# Side-chain substitutions in a minibinder against C-lysozyme inhibitor

The target is the C-lysozyme inhibitor of Enterobacterales.

Target sequence: MKKILLVVALTMGSFIANAADKPYLFDFIQAKESGAAYNRLVERYRLPSWVRNGGTSFPADEVVIKGVKYQVLSGCKPHHCPVQSIAILYSPDNGAIHGLFSEYDMKSDRQTLSWMNLNPTDSAEMRSILFNRLNGGASH

Starting minibinder sequence: MRLRFLGIREMFYQLPDGSWGVELTLAVRDGDGNTRERSATREVAEIDLEELDRLVAEVAREHNIDLN

Structure prediction before any mutation:
Amino acid sequence: MKKILLVVALTMGSFIANAADKPYLFDFIQAKESGAAYNRLVERYRLPSWVRNGGTSFPADEVVIKGVKYQVLSGCKPHHCPVQSIAILYSPDNGAIHGLFSEYDMKSDRQTLSWMNLNPTDSAEMRSILFNRLNGGASH
Amino acid sequence: MRLRFLGIREMFYQLPDGSWGVELTLAVRDGDGNTRERSATREVAEIDLEELDRLVAEVAREHNIDLN
Repeated sequence: MKKILLVVALTMGSFIANAADKPYLFDFIQAKESGAAYNRLVERYRLPSWVRNGGTSFPADEVVIKGVKYQVLSGCKPHHCPVQSIAILYSPDNGAIHGLFSEYDMKSDRQTLSWMNLNPTDSAEMRSILFNRLNGGASH
Repeated sequence: MRLRFLGIREMFYQLPDGSWGVELTLAVRDGDGNTRERSATREVAEIDLEELDRLVAEVAREHNIDLN
């Protein structure tokens, strides 16, 4: 009895809609306008080849920064997510794209953050959002 | 002739006393259209993004880099 209701509730209510409602980074890259903006970013900053297709991608979130709506997207190097990862802010309303590429060298215990399309004097909120996207709010 | 800011790379490494070394590398475009880098090293007690932004602005001024 309860297993039948649980299956109906879970499968009917969410499965297709949730998958369709939140694009992953690889979906973002495949779309015409956002993909073009992303490809220009990858070329400008000479990012590693796995970034071109988004790698291990995560579902988008949405944020509002100074009244402008942004998608927050991220991906990481397949099988090596702690070593290389990328986060993206994209506004479909104005086409702006910003990014953070993170590298961690486990041998030397060094992290390198590469900020992309960001003005250091007026981007603290964007930088915080991008940083936290990759680091999970510094885990506590 | 001012250098035009393209981007920044920040590399963090922990020092023996528990503070942090930070190598700030600013990518710039010169008047001939070539991409170049300007680097500086700083020490901070903690990783603080607002303090890092202030350090970046300081390094940019030292190297005549336009952050706009």

Every structure described here, and every gain, loss or lack of effect, is estimated by computation rather than measured.

## 1. Gly7Ser

Gly7 lies in the binder's first strand. Its contacts cannot be assigned, because the starting design has no reliable placement on the target. With serine here, the variant ranks far higher and becomes the parent sequence.

Ser7 only grazes the target's Tyr45 and Trp115, too little to explain so large an effect. Serine is less flexible than glycine and better suited to a β-strand, so it may help by steadying the binder's backbone.

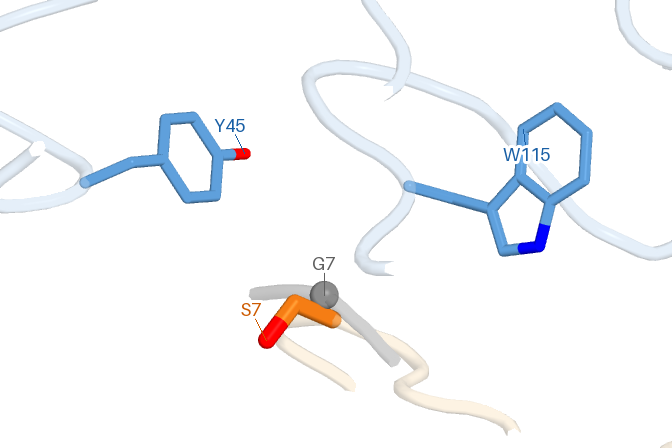
Gly7Ser, with the old residue in gray, the new side chain in orange and the target's Tyr45 and Trp115 in blue. Dashes in these pictures mark polar contacts in a single prediction; a bond that most other predictions lack is treated as absent in the text.

## 2. Arg9Tyr

Further along the same strand, the binder's Arg9 rests against target Thr112. Tyrosine is predicted to diminish binding sharply, and arginine stays.

Tyr9 still meets Thr112 and also reaches target Ser114, so the contacts do not account for the loss. The site may prefer a flexible, positively charged side chain to a rigid, neutral ring.

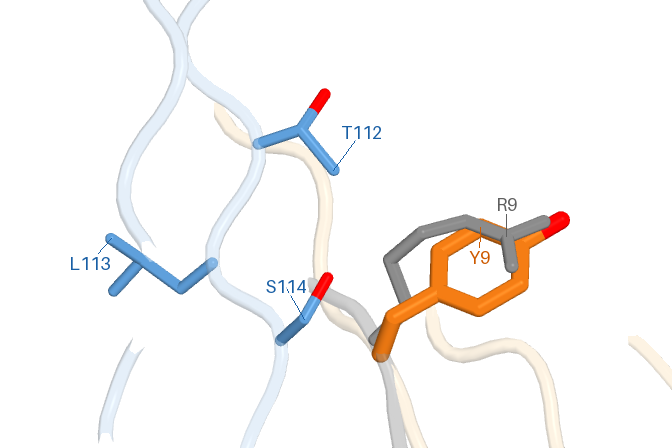
Arg9Tyr beside the target's Thr112, Leu113 and Ser114.

## 3. Asp53Gln

Asp53, in the binder's helix, forms a salt bridge with target Arg127. The modelled interface improves with glutamine, and the substitution is carried forward.

Gln53 hydrogen-bonds to Arg127 and lies against Pro120 and Thr121 in a target loop, also bonding to the backbone of Thr121. In this background, the longer amide's reach toward the loop seems to outweigh the lost charge pair.

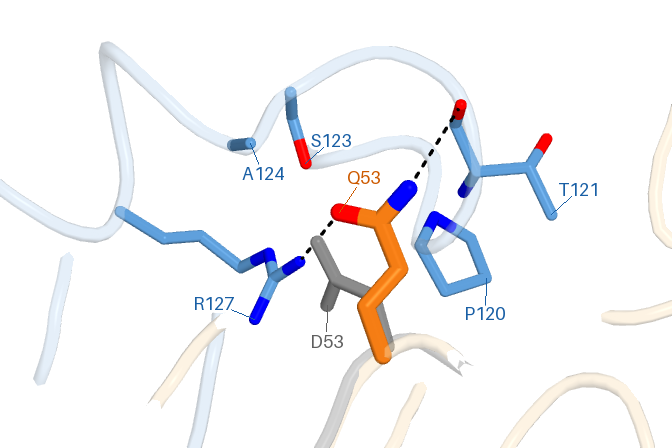
Asp53Gln with target residues Pro120, Thr121, Ser123, Ala124 and Arg127.

## 4. Leu49Phe

Leu49 of the binder's helix contacts Ser128 and Phe131 on a target helix. The phenylalanine variant ranks higher and takes over as the parent sequence.

Phe49 retains those partners and adds the target's Ala124 and Arg127, along with Leu113 and Trp115 on its strand. The larger ring probably fills a mostly hydrophobic space between strand and helix. Elsewhere, binder Glu50 gains contact with target Ala124, while packing is lost between binder Glu10 and target Trp115, and between binder Leu67 and target Thr121.

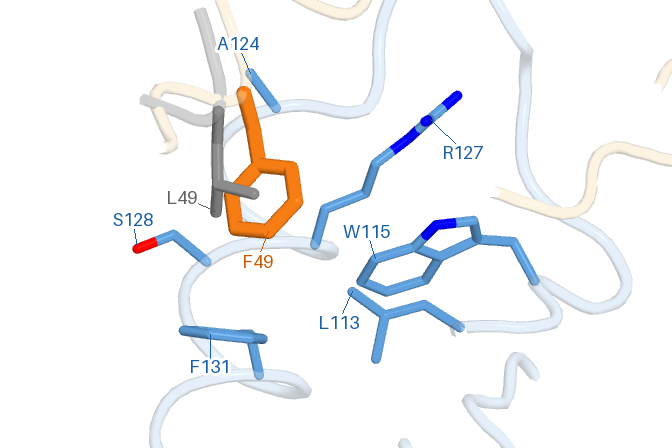
Leu49Phe among the target's Leu113, Trp115, Ala124, Arg127, Ser128 and Phe131.

## 5. Tyr13Trp

Tyr13, on the binder's first strand, leans against target Arg110. Enlarging it to tryptophan leaves the ranking essentially unchanged, and the parent sequence stands.

Trp13 meets the same arginine and finds no further partner. Either ring offers a flat face to an arginine side chain, and the extra area apparently goes unused.

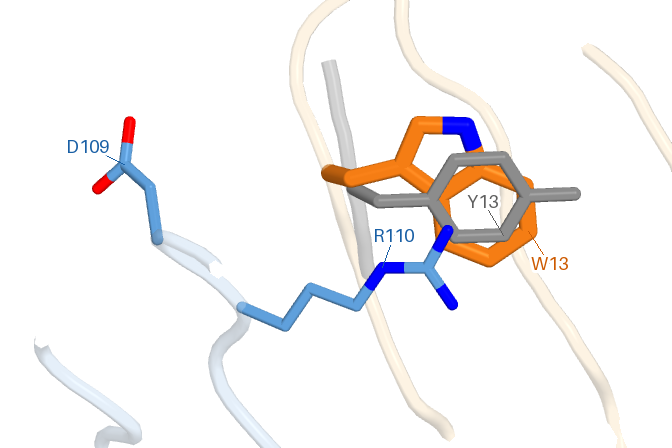
Tyr13Trp near the target's Asp109 and Arg110.

## 6. Glu10Arg

Glu10, in the binder's first strand, pairs through its backbone with target Leu113. It also hydrogen-bonds to the target's Trp115 and forms a salt bridge with its Arg127. With arginine in this position, the modelled interface deteriorates severely, so glutamate is retained.

The binder can no longer be placed with confidence, and no new contacts can be described. A likely cause is the charge reversal, which would replace attraction to Arg127 with repulsion.

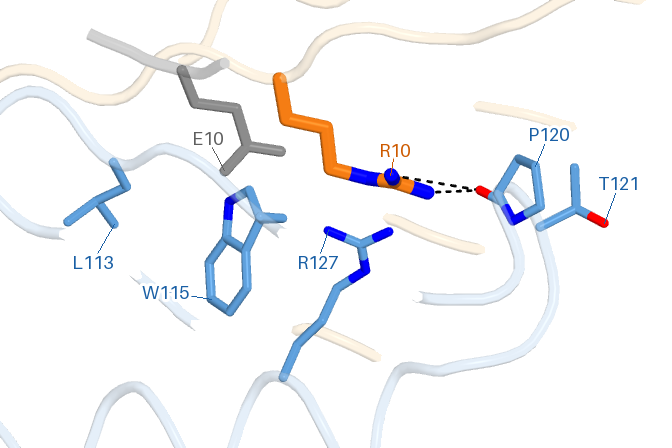
Glu10Arg with target residues Leu113, Trp115, Pro120, Thr121 and Arg127.

## 7. Phe5Trp

Early in the binder's first strand, Phe5 sits against target Pro120. Tryptophan has little effect on predicted binding and is not adopted.

Trp5 keeps the proline contact, suggesting that either aromatic ring can cover this small nonpolar surface. Binder Gln53 gains a contact with target Ser123, and binder Ile8 loses its packing against target Trp115, with no evident net consequence.

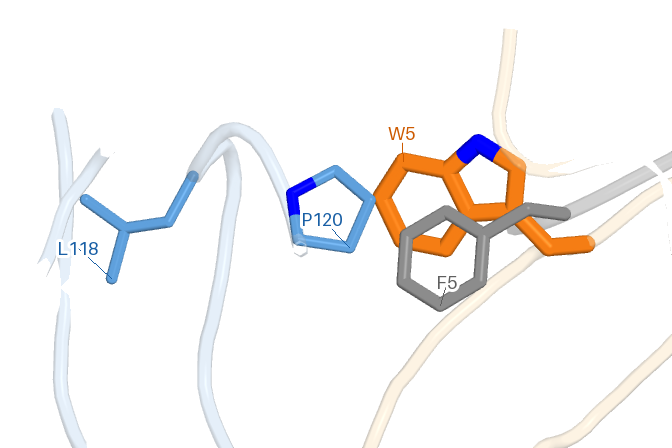
Phe5Trp beside the target's Leu118 and Pro120.

## 8. Leu6Phe

The next residue of the binder strand, Leu6, makes only glancing contact with target Tyr45. The phenylalanine variant ranks level with the parent sequence, which is kept.

Phe6 settles against both Arg44 and Tyr45 of the target. That fuller contact brings no clear benefit, perhaps because this patch is peripheral to the interface.

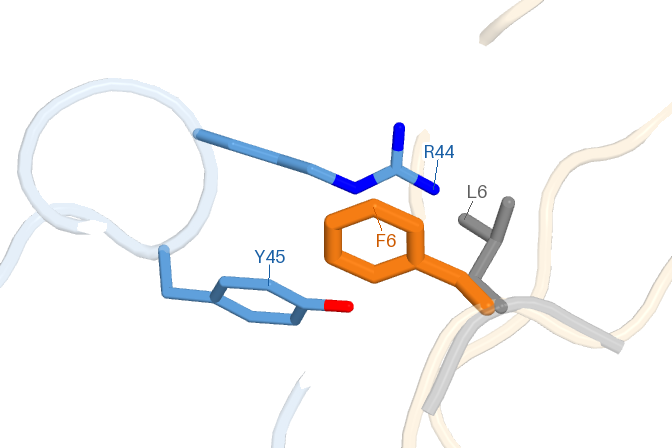
Leu6Phe next to the target's Arg44 and Tyr45.

## 9. Tyr13His

Histidine replaces binder Tyr13, the strand residue lying against target Arg110. The modelled interface neither improves nor deteriorates appreciably, and tyrosine remains.

His13 preserves the arginine contact, while Ile47 in a binder loop comes to touch target Phe131. Since histidine, tyrosine and tryptophan perform alike, ring size seems to matter little at position 13.

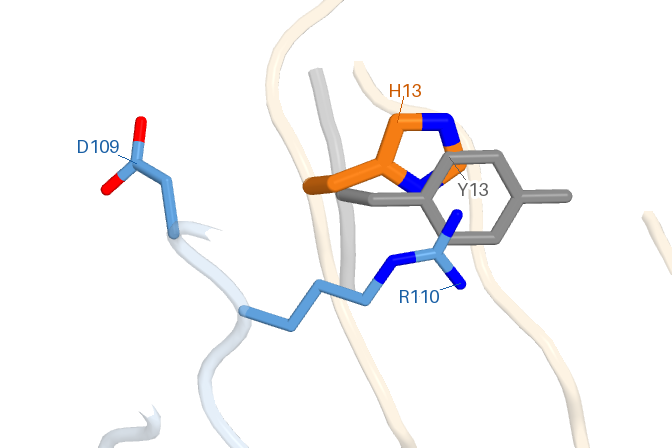
Tyr13His with target residues Asp109 and Arg110.

## 10. Met11Ser

Met11, in the binder's first strand, also contacts target Arg110. Shortening it to serine makes no real difference to the ranking, so the parent sequence keeps methionine.

Ser11 still touches Arg110 and adds a hydrogen bond to target Thr112. Glu23, on the binder's second strand, forms a salt bridge with Arg110. These polar gains may merely offset the loss of methionine's nonpolar surface, since polar groups must give up interactions with water to pair.

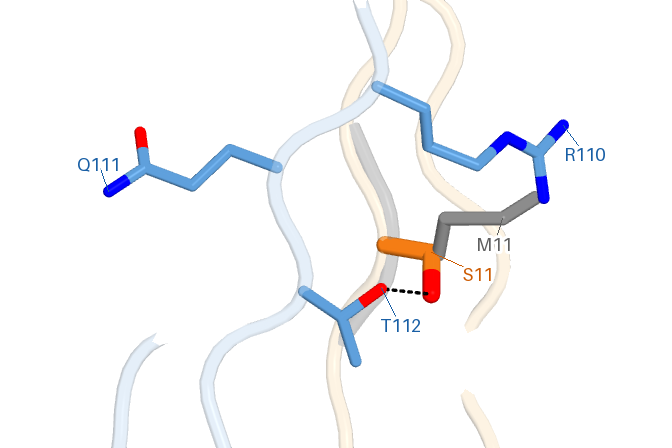
Met11Ser alongside the target's Arg110, Gln111 and Thr112.

## 11. Phe12Leu

Phe12 of the binder's first strand shares backbone hydrogen bonding with target Gln111 and nestles against target Leu113. Predicted binding is about the same with leucine, and the substitution is set aside.

Leu12 maintains both interactions and reaches target Phe131, as does binder Ile47. Backbone pairing needs no particular side chain, and an aliphatic group apparently serves this hydrophobic spot as well as a ring.

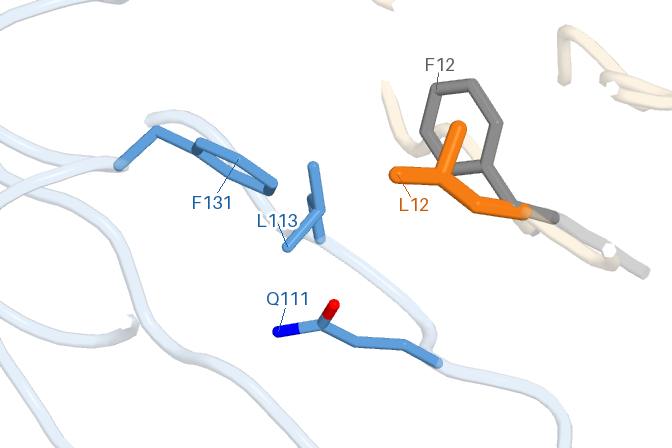
Phe12Leu with the target's Gln111, Leu113 and Phe131.

## 12. Leu6Val

Binder Leu6, which just brushes target Tyr45 from the first strand, is trimmed to valine. The variant ranks about equally, leaving the parent sequence as it is.

Val6 has no persistent partner on the target. With valine, leucine and phenylalanine all comparable, contact from this position probably contributes little.

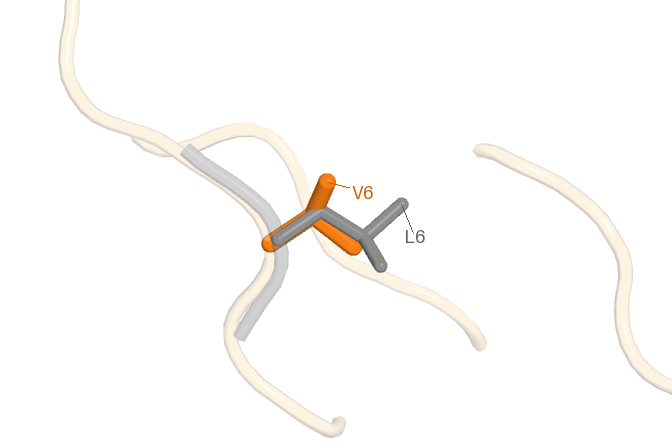
Leu6Val, with no target residue near enough to be shown.

## 13. Gln53Asp

In the current parent sequence, Gln53 of the binder's helix hydrogen-bonds to the target backbone at Thr121, Ser123 and Ala124, and touches Thr121, Asp122 and Ala124. Restoring aspartate is predicted to be roughly neutral for binding, and glutamine stays.

Asp53 bonds to the backbone of Ser123 and Ala124 and to the Ser123 side chain, and recovers the salt bridge with target Arg127. Binder Leu67 regains target Thr121, while binder Phe49 loses target Leu113. Glutamine's advantage in variant 3 may therefore depend on context: with Phe49 present, the two polar arrangements appear comparable.

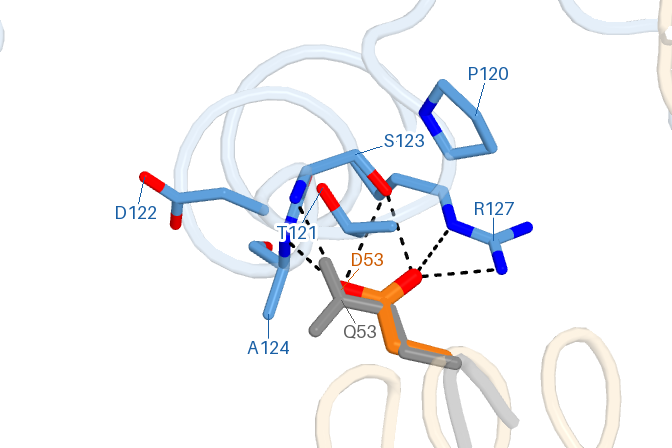
Gln53Asp beside target residues Pro120 through Ala124 and Arg127.

## 14. Met11Thr/Leu52Val

Met11 on the binder's first strand touches target Arg110, whereas Leu52 in the binder's helix has no lasting target contact. Together, the substitutions are predicted to boost binding, and both enter the parent sequence.

Thr11 keeps the Arg110 contact and hydrogen-bonds to target Thr112, while Val52 lightly touches target Arg127. The binder's Glu23 forms a salt bridge with Arg110, and its Glu10 and Ile47 gain packing against target Trp115 and Phe131, respectively. Serine at position 11 makes the same polar contacts without benefit, so threonine's strong preference for strands, or the valine, may make the difference. Neither substitution can be credited alone.

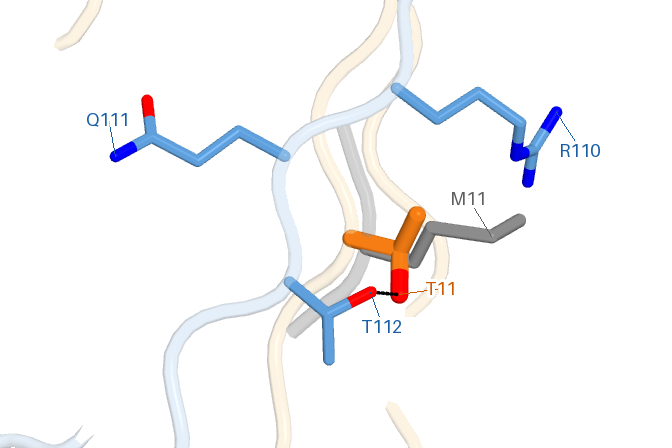
Met11Thr with the target's Arg110, Gln111 and Thr112.

## 15. Glu10Leu

Binder Glu10 now both lies against and hydrogen-bonds to target Trp115, alongside its strand pairing with target Leu113 and its salt bridge to target Arg127. The leucine variant ranks far lower and is dropped.

Leu10 preserves the backbone pairing and the packing against Trp115, but can form neither the side-chain hydrogen bond nor the salt bridge. The binder's Ile8 and Gln53 gain contacts along the target's Pro120–Ser123 loop, while its Glu23, Ile47 and Val56 lose theirs with target Arg110, Phe131 and Thr121, respectively. Because a neutral replacement is costly as well as a positive one, the carboxylate itself appears important.

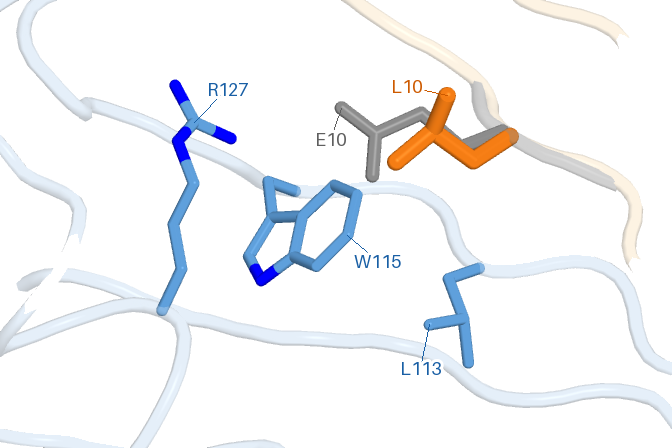
Glu10Leu among the target's Leu113, Trp115 and Arg127.

## 16. Arg9Lys

In the parent sequence, Arg9 of the binder's first strand lies across target Thr112 and Ser114. The ranking holds steady with lysine, and arginine is kept.

Lys9 touches the same residues, although the salt bridge between binder Glu23 and target Arg110 disappears. Set against the large loss with tyrosine, this tolerance suggests that position 9 favors positive charge, flexibility or both.

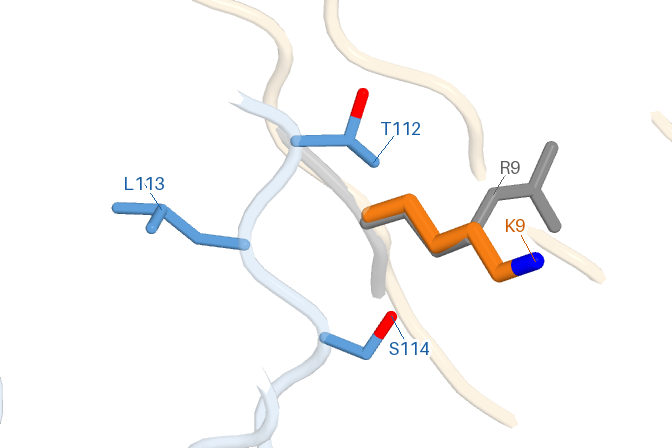
Arg9Lys next to target residues Thr112, Leu113 and Ser114.

## 17. Glu10Leu/Glu50Lys

Glu10 on the binder's first strand engages the target's Leu113, Trp115 and Arg127, and Glu50 in the binder's helix contacts target Ala124. When both are replaced, the modelled interface deteriorates greatly, and neither substitution is retained.

Leu10 keeps the backbone pairing and presses against Leu113 and Trp115, while Lys50 only skims Ala124. The binder's Ile8 gains target Pro120 and its Phe12 gains target Gln111 and Phe131, but its Glu23, Ile47 and Val56 again lose their partners. Glu10Leu alone causes a large decline, so the missing carboxylate is probably explanation enough. The separate effect of Glu50Lys is unknown.

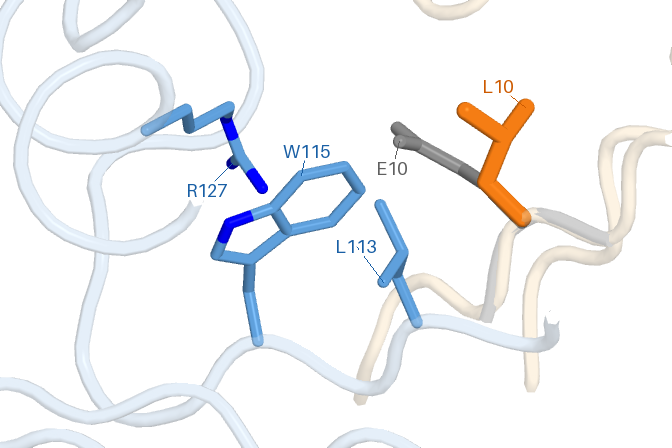
Glu10Leu in the double variant, with the target's Leu113, Trp115 and Arg127.

## The resulting design and the target's preferences

The best design overall is variant 14, which carries Gly7Ser/Met11Thr/Leu49Phe/Leu52Val/Asp53Gln. It ranks far higher than the starting design, and its interface is predicted with confidence.

Final sequence: MRLRFLSIRETFYQLPDGSWGVELTLAVRDGDGNTRERSATREVAEIDFEEVQRLVAEVAREHNIDLN

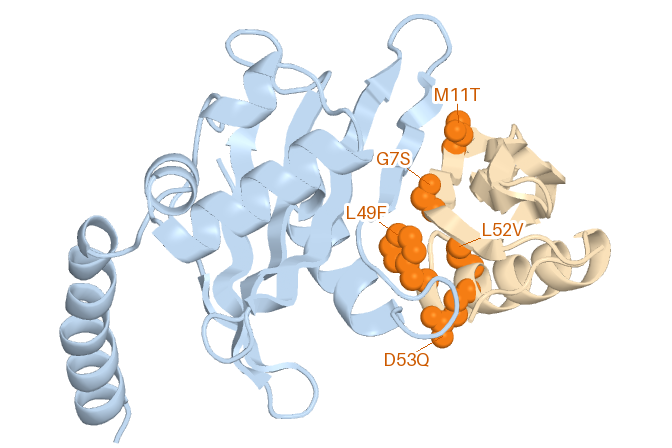
The whole final complex, with the target in pale blue, the binder in pale orange and the side chains that differ from the start as orange spheres.

The predictions favor a binder that pairs a strand with the target's own, joining the backbones of binder residues 8, 10 and 12 to target Trp115, Leu113 and Gln111. On this strand, the clearest side-chain preference is glutamate at position 10, directed at target Trp115 and Arg127. Position 7 favors serine over glycine, and position 9 suits arginine or lysine. Threonine at 11 is favored in combination with valine at 52.

From the binder's helix, the predictions favor phenylalanine at 49, spanning the target's strand and helix, and a hydrogen-bonding residue at 53 facing the loop around target Thr121. Glutamine and aspartate both serve once Phe49 is present. Other binder positions are more permissive: 5 and 13 accept different aromatic rings, 12 takes phenylalanine or leucine, and 6 is indifferent among the nonpolar residues tried.

The choices to avoid, on these predictions, are glycine at 7, tyrosine at 9, and a hydrophobic or positively charged residue in place of the binder's Glu10.